The target was an SCP2 domain-containing protein from a Gemmatimonadota bacterium.

Target sequence: MLQVLSLRGLLEAIAPELTERLRKAKQATGEIGLRVRGETVGLAWDGERLTVGEGKGDWVEIGQDGVMKMVLGLVPVEQVVEGEREDVAMLRAAFPVQGTATGVWG

Starting binder: SSREAAIAAALASPRGRRRFLRGARAELRILERELGSRSPFIRRILRFLRRALDEMARNVGEVTRDHLEFVSTLLRQLGRIAANQ

Here is the predicted structure of the unmutated complex.
Amino acid sequence: MLQVLSLRGLLEAIAPELTERLRKAKQATGEIGLRVRGETVGLAWDGERLTVGEGKGDWVEIGQDGVMKMVLGLVPVEQVVEGEREDVAMLRAAFPVQGTATGVWG
Amino acid sequence: SSREAAIAAALASPRGRRRFLRGARAELRILERELGSRSPFIRRILRFLRRALDEMARNVGEVTRDHLEFVSTLLRQLGRIAANQ
């Protein structure tokens, strides 16, 4: 029961908004894992819907503070993803930087 | 840090965990008032956090350090958003 209180649960709760953002961006299909403190959660975009899963493919490493900042739009994805990942376009589209005055309000 | 100390105190006993959760729910109530009517996206996150805290309260014996750190981190970042609006 408490497993839903994890990064996966959070991403599932916001997946409808992420889907809308990816549709608006006309984002190319793809998959990427988010690895945080030993837990990997997969994001799969099929052009219509974002699905949250176990993340069996490539992943990027992010700290727990970093993933929360990314989700809330407080910093660019590139600032919190570890390593030299050039293919973070899906994450940029799903988690855009939000302005403190306007962005997170929708 | 004081956050680490608060989590350690919470983990010391079920009573400590319940005290932590009461404080977290009080914080969430403030954030719901300050942020809850402005963005559907933030409202989804607040609702998730409300469900998370309610579930932890019902299962206090299953609450781990990772659960408390997750909730504490999310509350802290939401607090920064509220302070900047």

Every structure and effect here came from computational prediction of the interface, and none was measured.

## Candidate 1

F48L+M56F changed the binder's third helix, where Phe48 lay against target Leu5, Gly9, Leu10 and Ala13, and Met56 met Leu5. Computed binding fell far below that of the starting design, our first incumbent. Phe56 added target Leu2, but Leu48 lost Gly9, and contacts elsewhere slipped. Perhaps the new ring could not make up for the one removed.

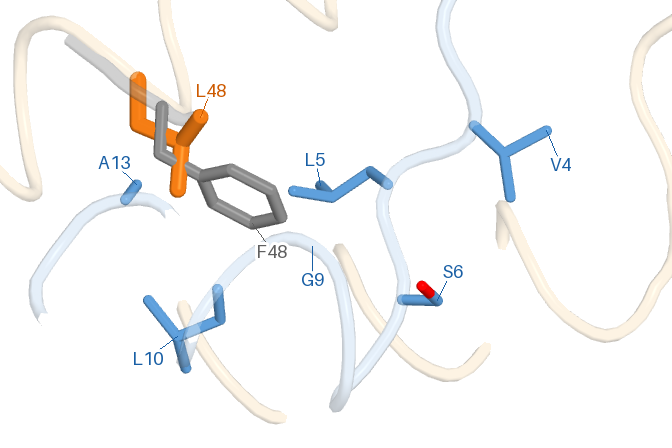
F48L, with the old side chain gray, the new one orange, and target residues including Leu5, Gly9 and Leu10 blue. Throughout, dashed lines are the polar contacts of just the one model drawn; the text follows the consensus of the predictions, so the two can differ.

## Candidate 2

E55V+V63D replaced binder Glu55, which rested on target Leu2, and the loop residue Val63, which grazed it. The pair was predicted to destabilize the complex. Val55 shifted to target Val4 and Leu5, while Asp63 found no lasting partner. A new charge near this nonpolar patch may have been costly.

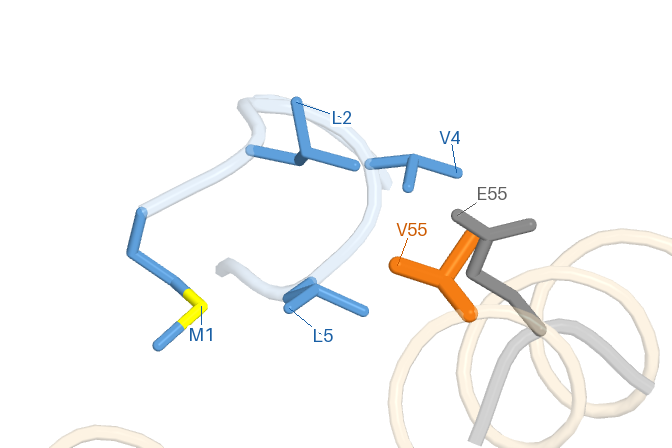
E55V beside target Leu2, Val4 and Leu5.

## Candidate 3

F70L+L74M took us to the fourth helix. Binder Phe70 spanned target Leu5, Ser6, Leu7, Leu10 and Met68, and binder Leu74 also touched Met68. Computed binding went down. Met74 held its contact, but Leu70 reached only Leu5 and Ser6, suggesting that it underfilled the ring's space.

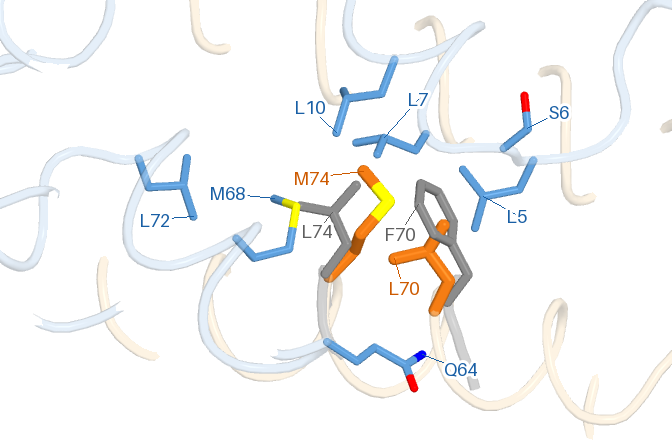
F70L+L74M among target Leu5, Leu7, Leu10 and Met68.

## Candidate 4

S39R+L74A altered a loop serine that brushed target Val104, along with the leucine against target Met68. These substitutions were expected to reduce affinity. Arg39 merely skimmed target Thr100. Ala74 still met Met68, but binder Phe70 lost target Ser6 and Leu7, so the smaller side chain may have unsettled nearby packing.

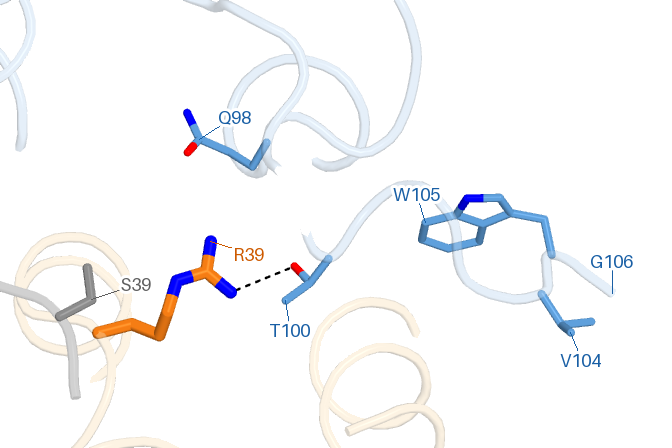
S39R near target Thr100 and Val104.

## Candidate 5

Next came F41L+Q77N. In the third helix, Phe41 touched target Ile14, Glu17, Arg21 and Val71; in the fourth, Gln77 touched target Lys69 and Leu74. Computed binding went up, and this became the incumbent. Leu41 kept Ile14 and Glu17, while Asn77 kept target Leu74 and formed a hydrogen bond to target Asp65. The shorter amide plausibly suited that carboxylate, though neither substitution was tested alone.

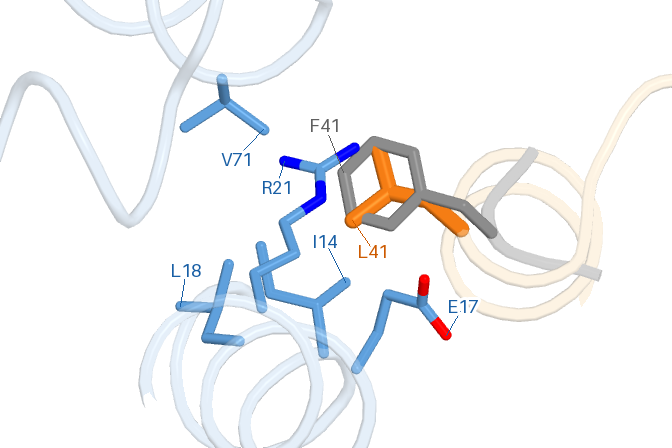
F41L facing target Ile14, Glu17 and Arg21.

## Candidate 6

E55D+E62A shortened two binder glutamates, one helical and one in a loop, both against target Leu2. Computed binding hardly moved, and the incumbent stayed. Asp55 drew back from Leu2 while Ala62 maintained contact, suggesting that neither long acidic side chain was needed.

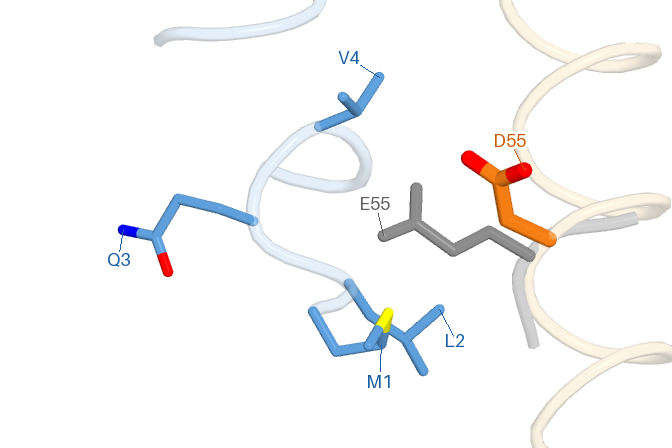
E55D near target Met1, Leu2 and Val4.

## Candidate 7

I45V+I81V trimmed third-helix Ile45, then touching target Leu10 and Ile14, and fourth-helix Ile81, touching target Leu72 and Leu74. The pair was expected to enhance affinity and was carried forward. Val45 now bridged Leu10 and Leu72, and Val81 retained its partners. Binder Asn77 gained target Met68, and binder Arg80 gained target Leu74. Smaller branched side chains may have let the helices settle closer.

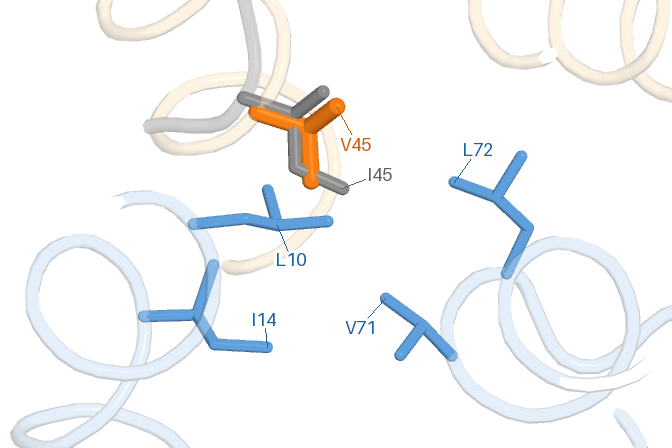
I45V among target Leu10, Ile14 and Leu72.

## Candidate 8

L41M+E69L exchanged binder Leu41, by now against target Ile14, Glu17 and Arg21, and fourth-helix Glu69, salt-bridged to target Arg37. Predicted affinity was about the same, so neither was kept. Met41 had the same neighbours, and Leu69 gave up the bridge. That charge pair apparently mattered little, perhaps because binder Asp66 also engaged Arg37.

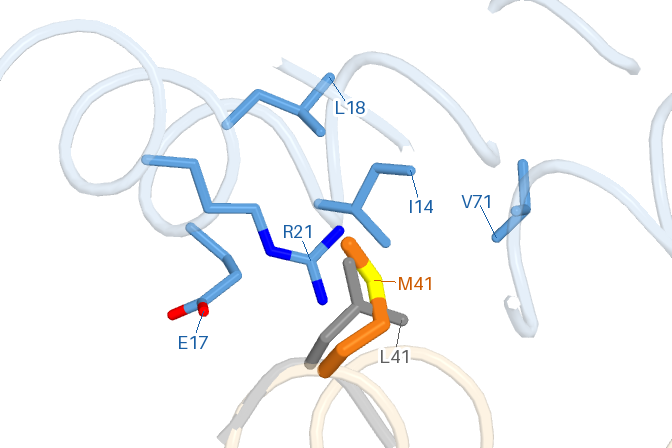
L41M beside target Ile14, Glu17 and Arg21.

## Candidate 9

F70W+N77P replaced the ring contacting target Ser6, Leu7, Leu10 and Met68, and the amide bonded to target Asp65. Computed binding dropped. Trp70 reached toward target Val36 and Val67, leaving Leu10 and Met68. Pro77 touched target Met68 and Trp105 but lacked the hydrogen bond. The repositioned ring, the missing bond or proline's strain on the helix could each have contributed.

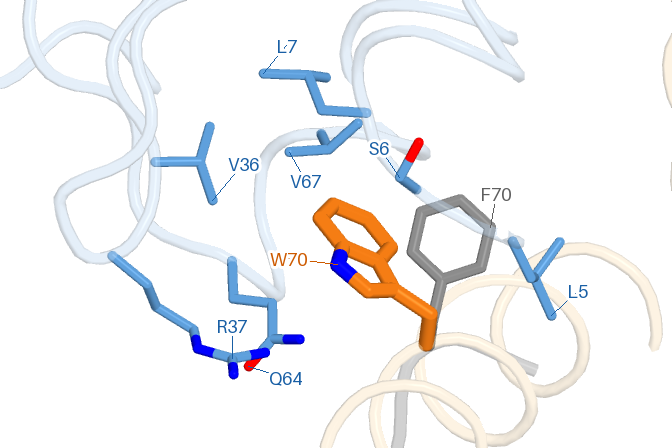
F70W with target Leu5, Leu7, Val36 and Val67.

## Candidate 10

Before M56L+D66S, binder Met56 leaned on target Leu5, and fourth-helix Asp66 paired with target Arg37. The predicted stability of the complex stayed level, leaving the incumbent in place. Leu56 touched target Leu2 and Leu5, while Ser66 had no consistent contact. Either the bridge was dispensable or added packing offset its loss.

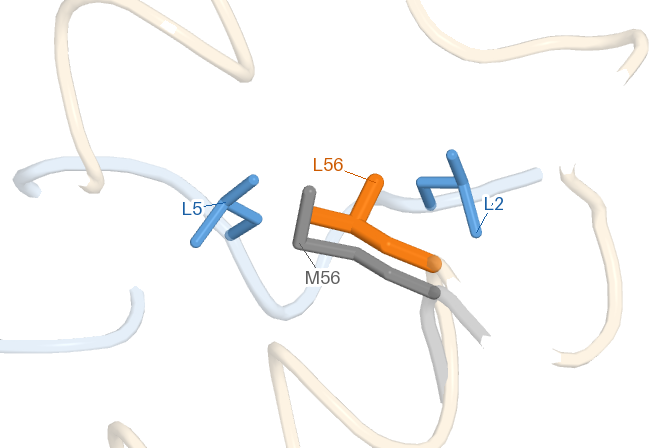
M56L beside target Leu2 and Leu5.

## Candidate 11

A52Q+N84L changed third-helix Ala52, against target Leu5, and Asn84, which grazed target Leu74 from the binder's end. Expected affinity was essentially unchanged, and the pair was set aside. Gln52 kept Leu5 and Leu84 reached target Trp105, a peripheral contact that seemed to add little.

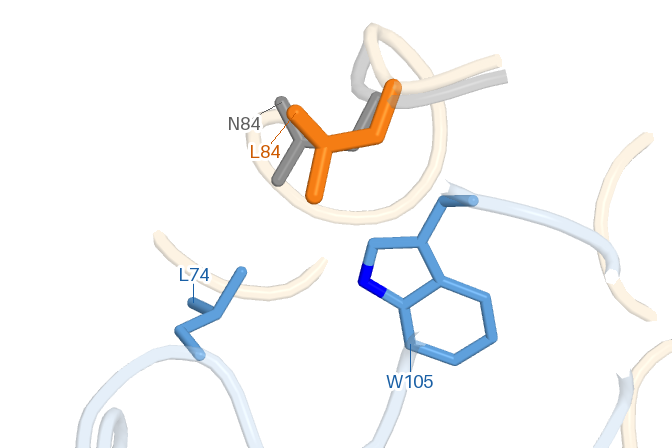
N84L near target Leu74 and Trp105.

## Candidate 12

V63F+D66N revisited the loop valine skimming target Leu2 and the aspartate bridging to target Arg37. Computed binding roughly matched the incumbent's, and neither substitution was adopted. Phe63 and Asn66 made only glancing contact with those respective partners, again suggesting that this bridge was optional.

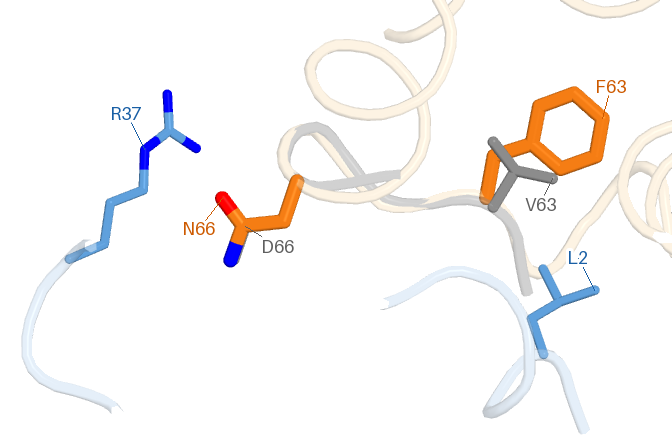
V63F+D66N with target Leu2 and Arg37.

## Candidate 13

V45L+L74V enlarged binder Val45, between target Leu10 and Leu72, and shrank binder Leu74, against target Met68. The swap was predicted to destabilize the complex. Both positions kept their partners, but binder Phe70 lost target Leu7 and Met68, and binder Asn77 lost target Leu74. Redistributing bulk probably disturbed how the fourth helix sat.

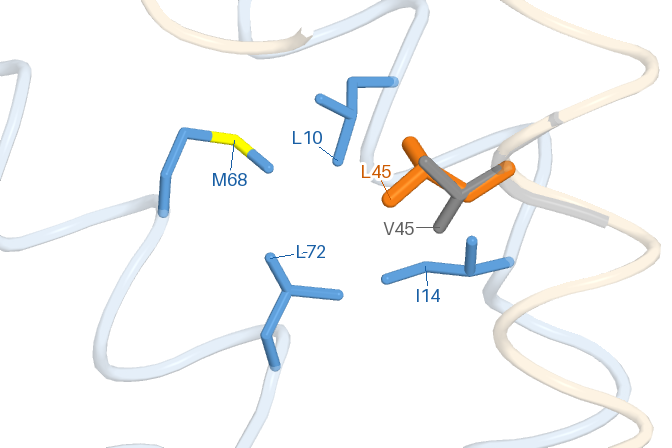
V45L among target Leu10, Met68 and Leu72.

## Candidate 14

L74W+V81F put aromatic rings where binder Leu74 met target Met68 and binder Val81 met target Leu72 and Leu74. Computed binding went down sharply. Phe81 kept its neighbours, and Trp74 added target Leu10, Val71 and Leu72. Yet binder Val45 lost Leu72, and binder Phe70 lost Leu7 and Leu10. The extra bulk likely pushed established contacts apart.

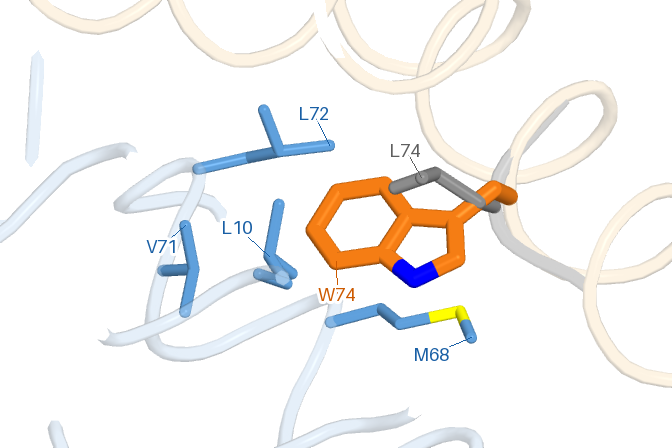
L74W against target Leu10, Met68, Val71 and Leu72.

## Candidate 15

R51W+N59D replaced third-helix Arg51, which brushed target Ala13, and loop Asn59, which lay on target Leu2. No appreciable change in affinity was predicted, so the incumbent remained. Trp51 reached target Val4 as binder Phe48 lost it, and Asp59 only grazed Leu2. Gains and losses may have cancelled.

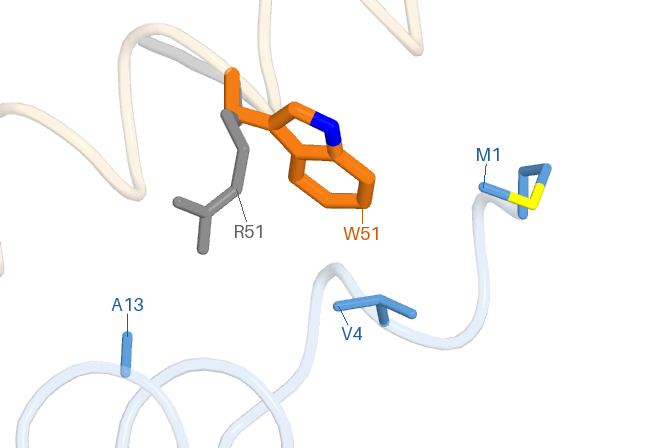
R51W near target Val4 and Ala13.

## Candidate 16

D66E+R80E altered two fourth-helix salt bridges: Asp66 with target Arg37, and Arg80 with target Asp65. Arg80 also sat near the like-charged target Lys69. Computed binding stayed about level, and the pair was not kept. Glu66 lacked a stable partner, while Glu80 paired with Lys69, apparently trading one workable charge arrangement for another.

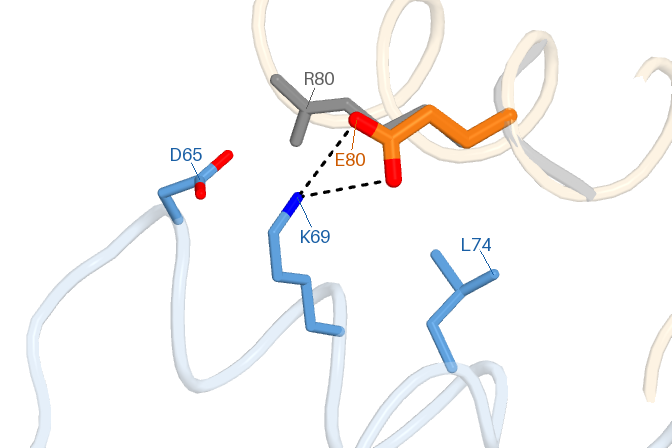
R80E beside target Asp65, Lys69 and Leu74.

## The resulting design

The best design carried F41L+I45V+Q77N+I81V, and its computed binding was far above that of the start.

Final binder: SSREAAIAAALASPRGRRRFLRGARAELRILERELGSRSPLIRRVLRFLRRALDEMARNVGEVTRDHLEFVSTLLRNLGRVAANQ

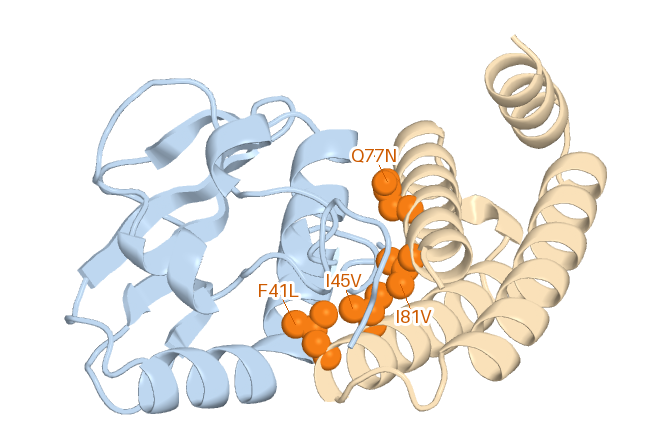
The final complex, with the target pale blue, the binder pale orange and the substituted side chains as orange spheres.

So what did this target want? The predictions favored a closely fitted nonpolar face on the binder's third and fourth helices. Phe48 and Phe70 flanked target Leu10, binder Leu74 met target Met68, and Val45, Leu78 and Val81 gathered around target Leu72. Leucine or methionine served at binder position 41, and the short amide of Asn77 complemented target Asp65. Because substitutions came in pairs, these individual preferences remained inferences.

The predictions tolerated many changes at the rim, including loss of either salt bridge to target Arg37. They disfavored candidates that replaced Phe48 or Phe70, exchanged binder Leu74, put a ring at position 81, or introduced proline at 77 or aspartate at 63. Above all, they favored preserving the fit of the central contacts over adding bulk to make new ones.